How does an antibody hold a surface where positive charges sit beside greasy and aromatic side chains? The target, a site-specific integrase (possibly one domain of it) from unclassified Euryarchaeota, offers such a patch: strands carrying lysine, isoleucine and tyrosines, joined by an arginine-bearing loop.

The target sequence: MMIGCGYCVKTIRRGRYLYFWHYEDRGGRREQVEEYIGPSADPQARETVARRVSAYADRARLEMGRLVQITRAKMAEAA

The starting antibody variable domains: VH: DVQLVESGGGLVQPGGSRKLSCAASGFTFSKYGMHWVRQAPEMGLEWVAYIFPKGDVKYYGDTVKGRFTISRDNPKNTLFLQMTSLRSEDTAMYYCARTNPGPRGQGIYIDYWGQGTSVTVSS VL: NIMLTQSPSSLAVSAGERVTMSCKSTQSLFESDNNKNQLAWYQQKPGQSPKLLIYWASTRASGVPDRFTGSGSGTDFTLTINSVQPEDLAVYYCHQDYDLDTFGGGTKLEIK

Modelled complex:
């Protein structure tokens, strides 16, 4: 399972805007997805990205734990 | 199956007002920017307005700025165009359109269009 | 304000022929933030809504036949149909979103 997230800044029309990107597993395929956060100069937008990173990291940690449990169960059945 | 269904068109007097709606389904509406684009009879496409996913930023074409207001109700998956001070040159088919940010957030382009709702401004 | 000029305004060809149409911008559409030209091509068949064909000047949208090819950069862009089919009867529009949004005037393609 590939884990990753971050931010990017886009120039759209006449402004600069902050996006949060991260990887998701969609239909067995790894996809990089994006979420619009807000104007890049907005301190609230920057704080929101920090929260998104923390939430992503927490979810990724739980998913890794479940993968370990499933793998152990499959190994026990093969024995 | 992305769907965009416009409504609210019809006949209106010059100087009048009209509010168009676009019902969105088949995707997470609040994650996409949205456009209104119009096409006068036998004419080309003209961009009208754009609104960001949160509704926090809006842009307008020069011909409608100050008269039209784009808005959205994200809980109801609905995009709006409030038109006021209507003129005969506003007669057109009005399309609702979705903007796809593309893979890894590169570029903004329209990936889906509705079927349109017709507005006729006539005495 | 960015203006897009499409040429020709109309043309007619026989099925199987190669068609090329032009879109020229009054300023560069190249965005250094993503290294992409902010130009898209749309197809509008009679009585229908427009449909996305090409984005970022040369990237084909999902489900679009490979006979449609976009090329060009900066201010000069081209849509090519390598072997025109009867169902390609449409008006083709270019669109920029580099600074606000602008559509070209369209190129009407007819099949003889």
């Amino acid at each position: 399972m590939m884990i990753g997230c971050g931010y990017c800044v886009k120039t759209i029309r006449r402004g600069r805007y902050l996006y949060f990107w991260h990887y998701e597993d969609r239909g067995g395929r790894r996809e990089q997805v994006e979420e619009y956060i807000g104007p890049s100069a907005d301190p609230q937008a920057r704080e929101t990205v920090a929260r998104r990173v923390s939430a992503y990291a927490d979810r990724a940690r739980l998913e890794m734990g479940r993968l370990v449990q499933i793998t152990r169960a499959k190994m026990a059945e093969a024995a | 199956d992305v769907q965009l269904v416009e409504s609210g068109g019809g006949l209106v007097q010059p100087g009048g007002s009209r509010k168009l709606s676009c019902a969105a389904s088949g995707f997470t509406f609040s994650k996409y920017g949205m456009h209104w684009v119009r096409q006068a009879p036998e004419m080309g496409l003209e961009w009208v307005a754009y609104i960001f996913p949160k509704g926090d930023v809006k842009y307008y074409g020069d011909t409608v700025k100050g008269r039209f207001t784009i808005s959205r109700d994200n809980p109801k998956n609905t995009l709006f165009l409030q038109m006021t001070s209507l003129r005969s040159e506003d007669t057109a088919m009005y399309y609702c359109a979705r903007t796809n940010p593309g893979p890894r957030g590169q570029g903004i382009y329209i990936d889906y269009w509705g079927q349109g709702t017709s507005v006729t401004v006539s005495s | 304000n960015i203006m897009l000029t499409q040429s020709p305004s109309s043309l007619a060809v026989s099925a199987g022929e190669r068609v090329t149409m032009s879109c020229k911008s009054t300023q560069s559409l190249f965005e250094s933030d993503n290294n992409k030209n902010q130009l898209a091509w749309y197809q509008q068949k009679p009585g229908q809504s427009p449909k996305l064909l090409i984005y970022w000047a040369s990237t084909r949208a999902s489900g679009v036949p490979d006979r449609f090819t976009g090329s060009g950069s900066g201010t000069d862009f081209t849509l090519t149909i390598n072997s025109v089919q009867p169902e390609d009867l449409a008006v083709y529009y270019c669109h920029q979103d580099y600074d606000l949004d602008t559509f070209g005037g369209g190129t009407k393609l007819e099949i003889k």

Residues are numbered sequentially along each chain, not by an antibody convention. All structures are computer models, and all binding effects are predicted from them rather than measured. Each mutant is compared with its parent, the best design so far.

The starting antibody has no dependable pose, so its residues have no assignable contacts. Does changing light-chain Tyr98 to Leu and Asp99 to Ser, both in CDR-L3, disrupt association with the target? No, predicted association is essentially unaffected. Shedding a ring and a charge leaves the pose unresolved, and the parent stays.

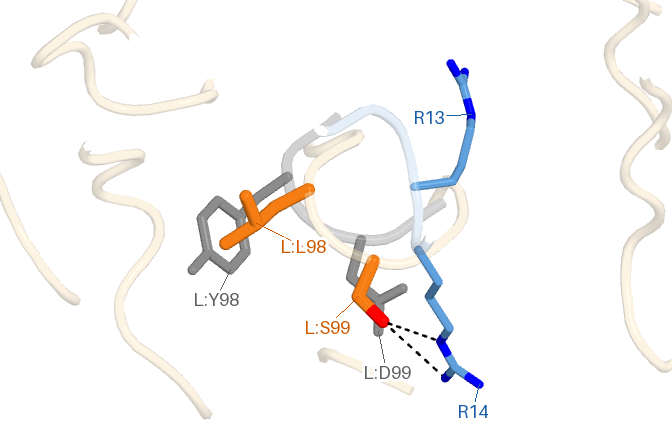
Light-chain Tyr98 to Leu and Asp99 to Ser with target Arg13 and Arg14; close-ups show old side chains in gray, new ones in orange and target residues in blue. Throughout, dashed lines are the polar contacts of just the one model drawn; the text counts only contacts that most of the models share.

Could heavy-chain Asp56 to Ser, in CDR-H2 and likewise without known partners, cost the binder some grip? Yes, the predicted grip loosens. The mutation removes a negative charge, but with neither design placed reliably, contacts cannot explain the loss.

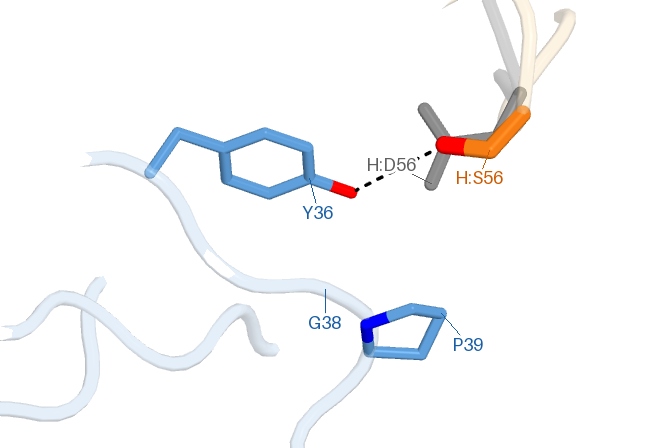
Heavy-chain Asp56 to Ser, with target Tyr36, Gly38 and Pro39.

Should heavy-chain Arg104 to Tyr and Gly105 to Val, at unplaced CDR-H3 positions, go into affinity maturation? They are optional, as predicted binding hardly moves. The added hydrophobic surface yields no settled pose, and the pair is left out.

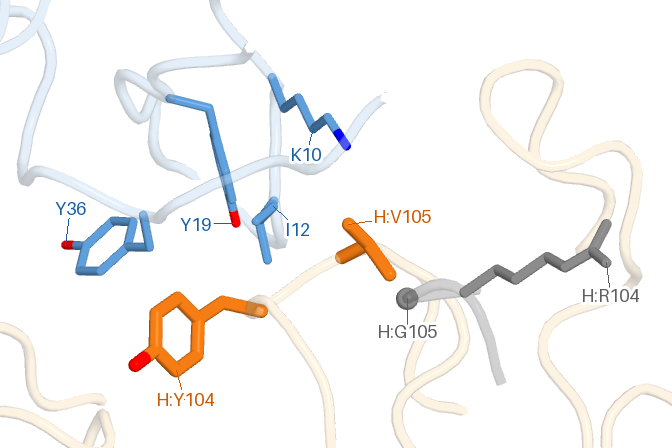
Heavy-chain Arg104 to Tyr and Gly105 to Val, with target Lys10, Ile12, Tyr19 and Tyr36, the old binder overlaid on the new pose.

Do heavy-chain Phe52 to Met and Val57 to Pro, in the still unplaced CDR-H2, make the binder stickier? No, it is predicted to be less sticky, and its pose remains uncertain. Either losing the aromatic ring or constraining the backbone with proline could be responsible.

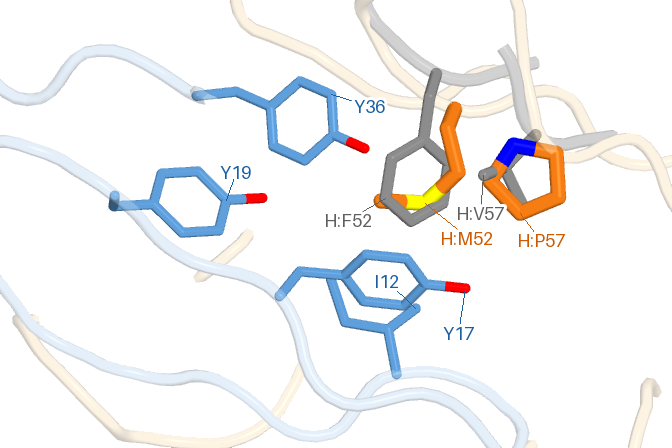
Heavy-chain Phe52 to Met and Val57 to Pro, with target Ile12, Tyr17, Tyr19 and Tyr36.

What does light-chain Leu100 to Ser, at a CDR-L3 position with no established contact, do to binding strength? Predicted strength increases, and this mutant becomes the parent. A credible pose emerges, with the serine just grazing target Arg13. A small polar residue may fit beside that charged loop more comfortably than leucine does.

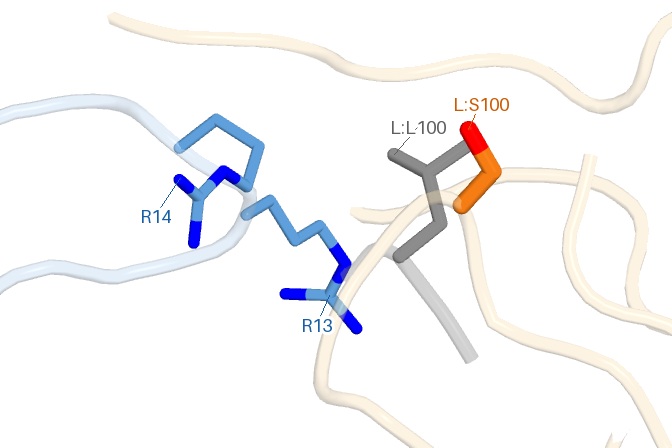
Light-chain Leu100 to Ser, with target Arg13 and Arg14.

Heavy-chain Arg104 now rests against target Gln32. Is Arg104 to Gly positive, negative or null for affinity? Null, most likely, according to the prediction, so arginine stays. Glycine only brushes target Lys10 and Glu34, which suggests that the long side chain contributes little overall.

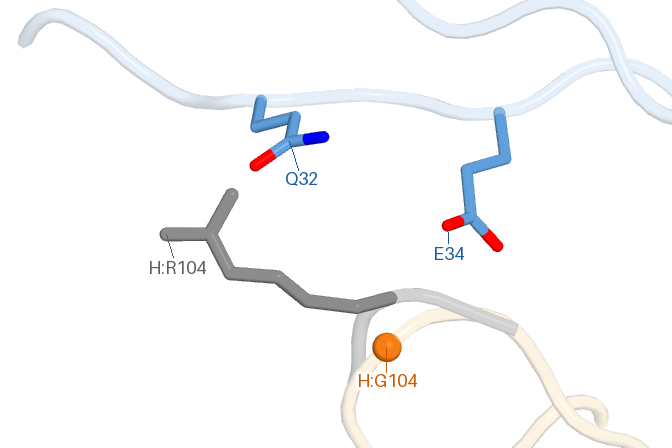
Heavy-chain Arg104 to Gly, with target Gln32 and Glu34.

Heavy-chain Phe52 nestles against target Ile12, Tyr17 and Tyr36, while heavy-chain Tyr59 lies along target Arg13 and hydrogen-bonds to target Tyr17. Does changing Phe52 to Ile and Tyr59 to Thr disrupt association? Yes, association is predicted to suffer, and the pose becomes unreliable. Short branched side chains probably cannot cover what the rings covered, though the blame cannot be divided between them.

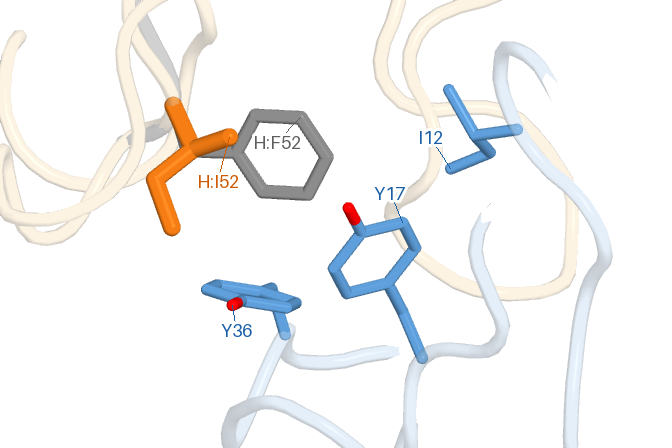
Heavy-chain Phe52 to Ile, with target Ile12, Tyr17 and Tyr36, the mutant overlaid on the parent's pose.

Light-chain Asp101 forms a salt bridge with target Arg13, the arginine that heavy-chain Tyr59 touches. Could heavy-chain Tyr59 to Leu with light-chain Asp101 to Pro cost some grip? Yes, the modelled grip loosens and no trustworthy pose remains. Together the mutations strip away an aromatic face, a hydroxyl and a countercharge, plausibly leaving that arginine poorly held.

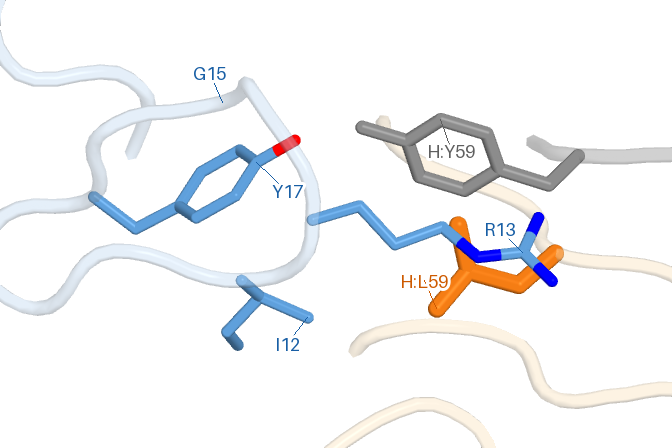
Heavy-chain Tyr59 to Leu, with target Ile12, Arg13, Gly15 and Tyr17.

Heavy-chain Ile108, in CDR-H3, leans on target Ile12. Should Ile108 to Asn go into affinity maturation? It is optional: computed binding seems unaffected, and the parent is retained. Asparagine makes only glancing contact with target Ile12, so a large hydrophobic side chain appears dispensable here.

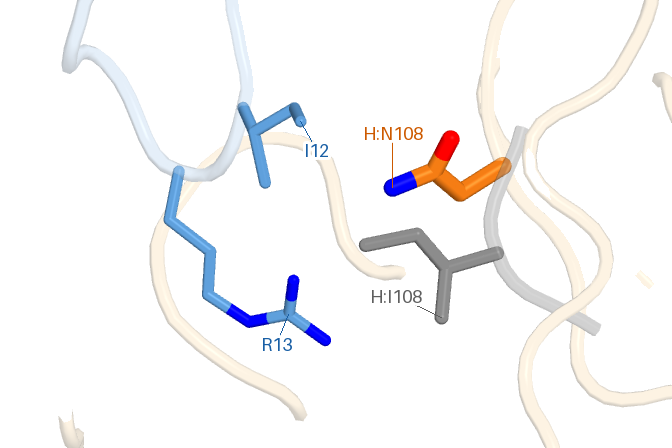
Heavy-chain Ile108 to Asn, with target Ile12 and Arg13.

In this parent, heavy-chain Asp56 sits against target Tyr36 and hydrogen-bonds to it. Does Asp56 to Thr make the binder stickier? No, it is predicted to be less sticky, and it loses its defined pose. Serine also fared worse here, so a short hydroxyl side chain seems a poor substitute for the carboxylate, which is the stronger hydrogen-bond acceptor.

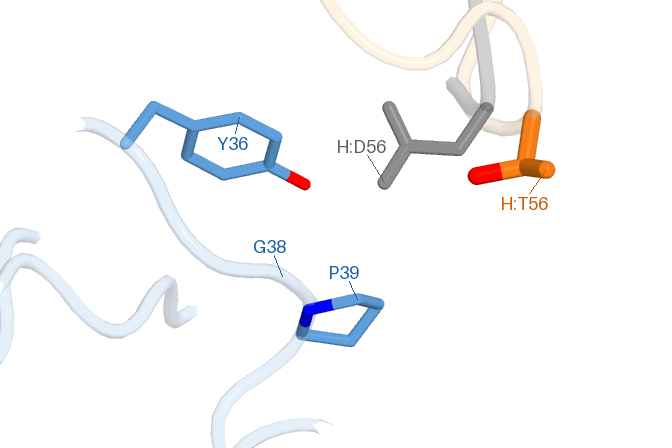
Heavy-chain Asp56 to Thr, with target Tyr36, Gly38 and Pro39.

Neither Thr99 nor Pro103 in the heavy-chain CDR-H3 touches the target consistently. How do Thr99 to Leu and Pro103 to Lys affect binding strength? Predicted strength increases greatly, and both pass into the new parent. Leu99 still has no steady contact, but Lys103 hydrogen-bonds through its backbone to target Lys10, lies against target Gln32 and bonds to that residue's backbone.

Elsewhere, heavy-chain Trp47 meets target Arg13 and heavy-chain Pro101 meets target Tyr19. Heavy-chain Val57 leaves target Tyr17, and light-chain Tyr98 loses a hydrogen bond to target Arg14. Replacing proline may free the loop to approach the strands, or leucine may support it from within; the two are not tested separately.

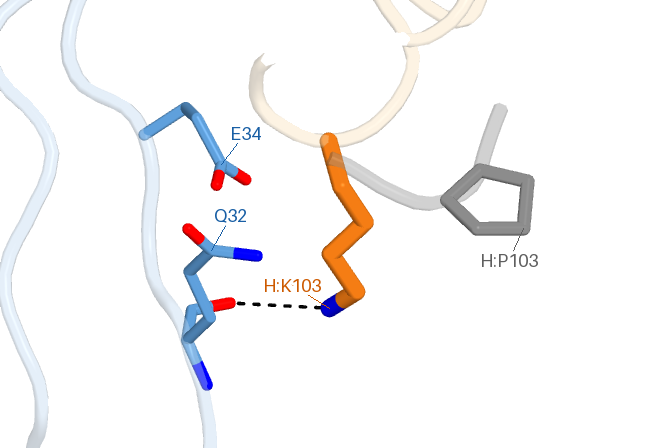
Heavy-chain Pro103 to Lys, with target Gln32 and Glu34, the old binder overlaid on the new pose.

Heavy-chain Tyr50, in CDR-H2, has no lasting contact, and heavy-chain Ile108 still leans on target Ile12. Are Tyr50 to Ile and Ile108 to Ser positive, negative or null for affinity? Positive, most likely, by prediction, and this mutant takes over as parent. Ile50 reaches target Arg13, and Ser108 keeps the contact with target Ile12.

The backbone of heavy-chain Gly102 now bonds to target Lys10, and light-chain Glu31 and Asp33 settle against target Thr11. Meanwhile heavy-chain Pro101 gives up target Lys10 and Tyr19, and heavy-chain Tyr59 loses its bond to target Tyr17. The two smaller side chains may let the target seat differently between the chains, but neither earns the credit alone.

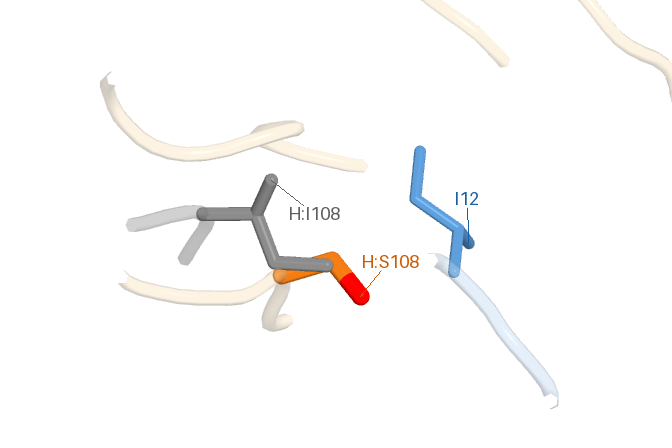
Heavy-chain Ile108 to Ser, with target Ile12.

With heavy-chain Gly102 bonded to target Lys10 and heavy-chain Ser108 touching target Ile12, does changing Gly102 to Gln and Ser108 to Thr disrupt association? Yes, predicted association weakens, and the pair is dropped. Yet both contacts survive, Gln102 also touches target Ile12, and heavy-chain Tyr59 regains its bond to target Tyr17. The contacts do not explain the decline; losing glycine's backbone freedom is one possibility.

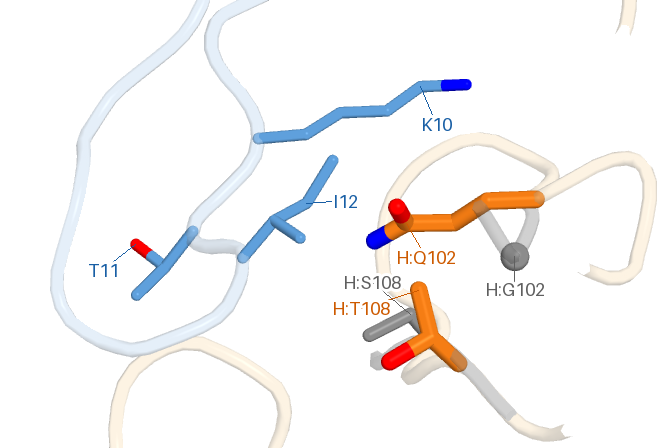
Heavy-chain Gly102 to Gln and Ser108 to Thr, with target Lys10, Thr11 and Ile12.

Heavy-chain Lys31, in CDR-H1, skims target Glu34, and light-chain Ser100 now bonds through its backbone to target Arg13. Could Lys31 to Met with Ser100 to Asp cost some grip? No, the predicted grip stays about as before, and neither is adopted. Met31 remains marginal, and Asp100 merely brushes target Arg13. Light-chain Glu31 gains packing against target Arg14, while heavy-chain Trp47 slips off target Arg13. An added negative charge apparently does not guarantee a salt bridge.

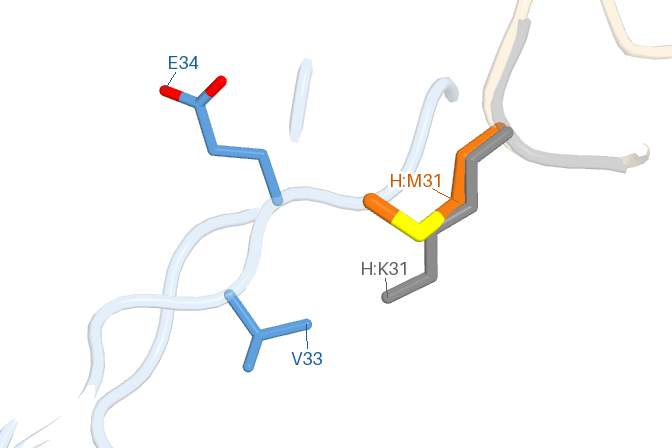
Heavy-chain Lys31 to Met, with target Val33 and Glu34.

Light-chain Asp33, in CDR-L1, touches and hydrogen-bonds to target Thr11 and forms a salt bridge with target Arg16. Should Asp33 to Gln go into affinity maturation? It is optional, since predicted binding is about the same, and aspartate stays. Glutamine lies against both target residues and hydrogen-bonds to Arg16, while heavy-chain Pro101 returns to target Tyr19. These contacts may offset the lost charge pairing.

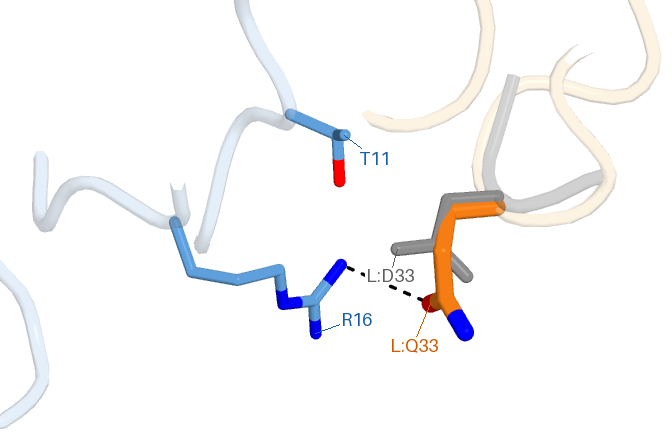
Light-chain Asp33 to Gln, with target Thr11 and Arg16.

The best design overall carries light-chain Leu100 to Ser and heavy-chain Tyr50 to Ile, Thr99 to Leu, Pro103 to Lys and Ile108 to Ser. It is predicted to bind far better than the start, with moderate confidence in its interface.

Its sequence: VH: DVQLVESGGGLVQPGGSRKLSCAASGFTFSKYGMHWVRQAPEMGLEWVAIIFPKGDVKYYGDTVKGRFTISRDNPKNTLFLQMTSLRSEDTAMYYCARLNPGKRGQGSYIDYWGQGTSVTVSS VL: NIMLTQSPSSLAVSAGERVTMSCKSTQSLFESDNNKNQLAWYQQKPGQSPKLLIYWASTRASGVPDRFTGSGSGTDFTLTINSVQPEDLAVYYCHQDYDSDTFGGGTKLEIK

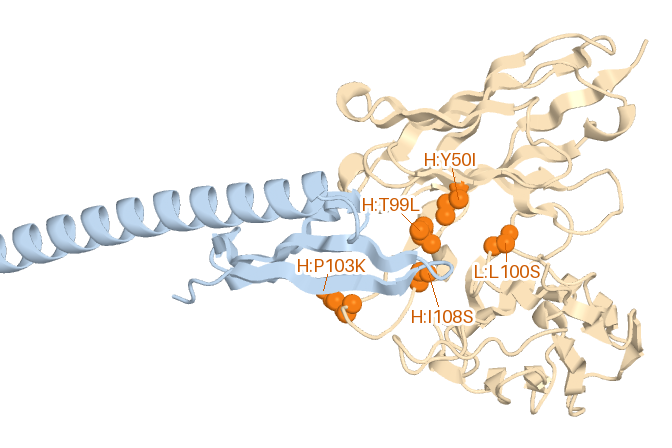
The whole final complex, with the target in pale blue, the binder in pale orange and the side chains that differ from the start as orange spheres.

So what does this target want? Around its arginines, the predictions favor acidic and polar partners: light-chain Asp101 for Arg13, light-chain Glu31 and Tyr98 for Arg14, and light-chain Asp33 or a glutamine for Arg16. They also favor packing against target Arg13, supplied by heavy-chain Trp47, Ile50 and Tyr59, with serine rather than leucine at light-chain 100.

On the strands, they favor aromatic heavy-chain Phe52 against target Ile12, Tyr17 and Tyr36, and the carboxylate of heavy-chain Asp56 at Tyr36, where heavy-chain Pro53 and Lys54 also rest. In the heavy-chain CDR-H3, they favor Gly102 bonding to target Lys10, a small Ser108 alongside the Ile50 change, and Leu99 with Lys103 as a pair, although neither of those last two holds a steady contact in the final model.

The predictions argue against serine or threonine at heavy-chain 56 and against enlarging heavy-chain 102 and 108 together. They also discourage giving up the rings at heavy-chain 52 and 59, though these were only replaced alongside other mutations.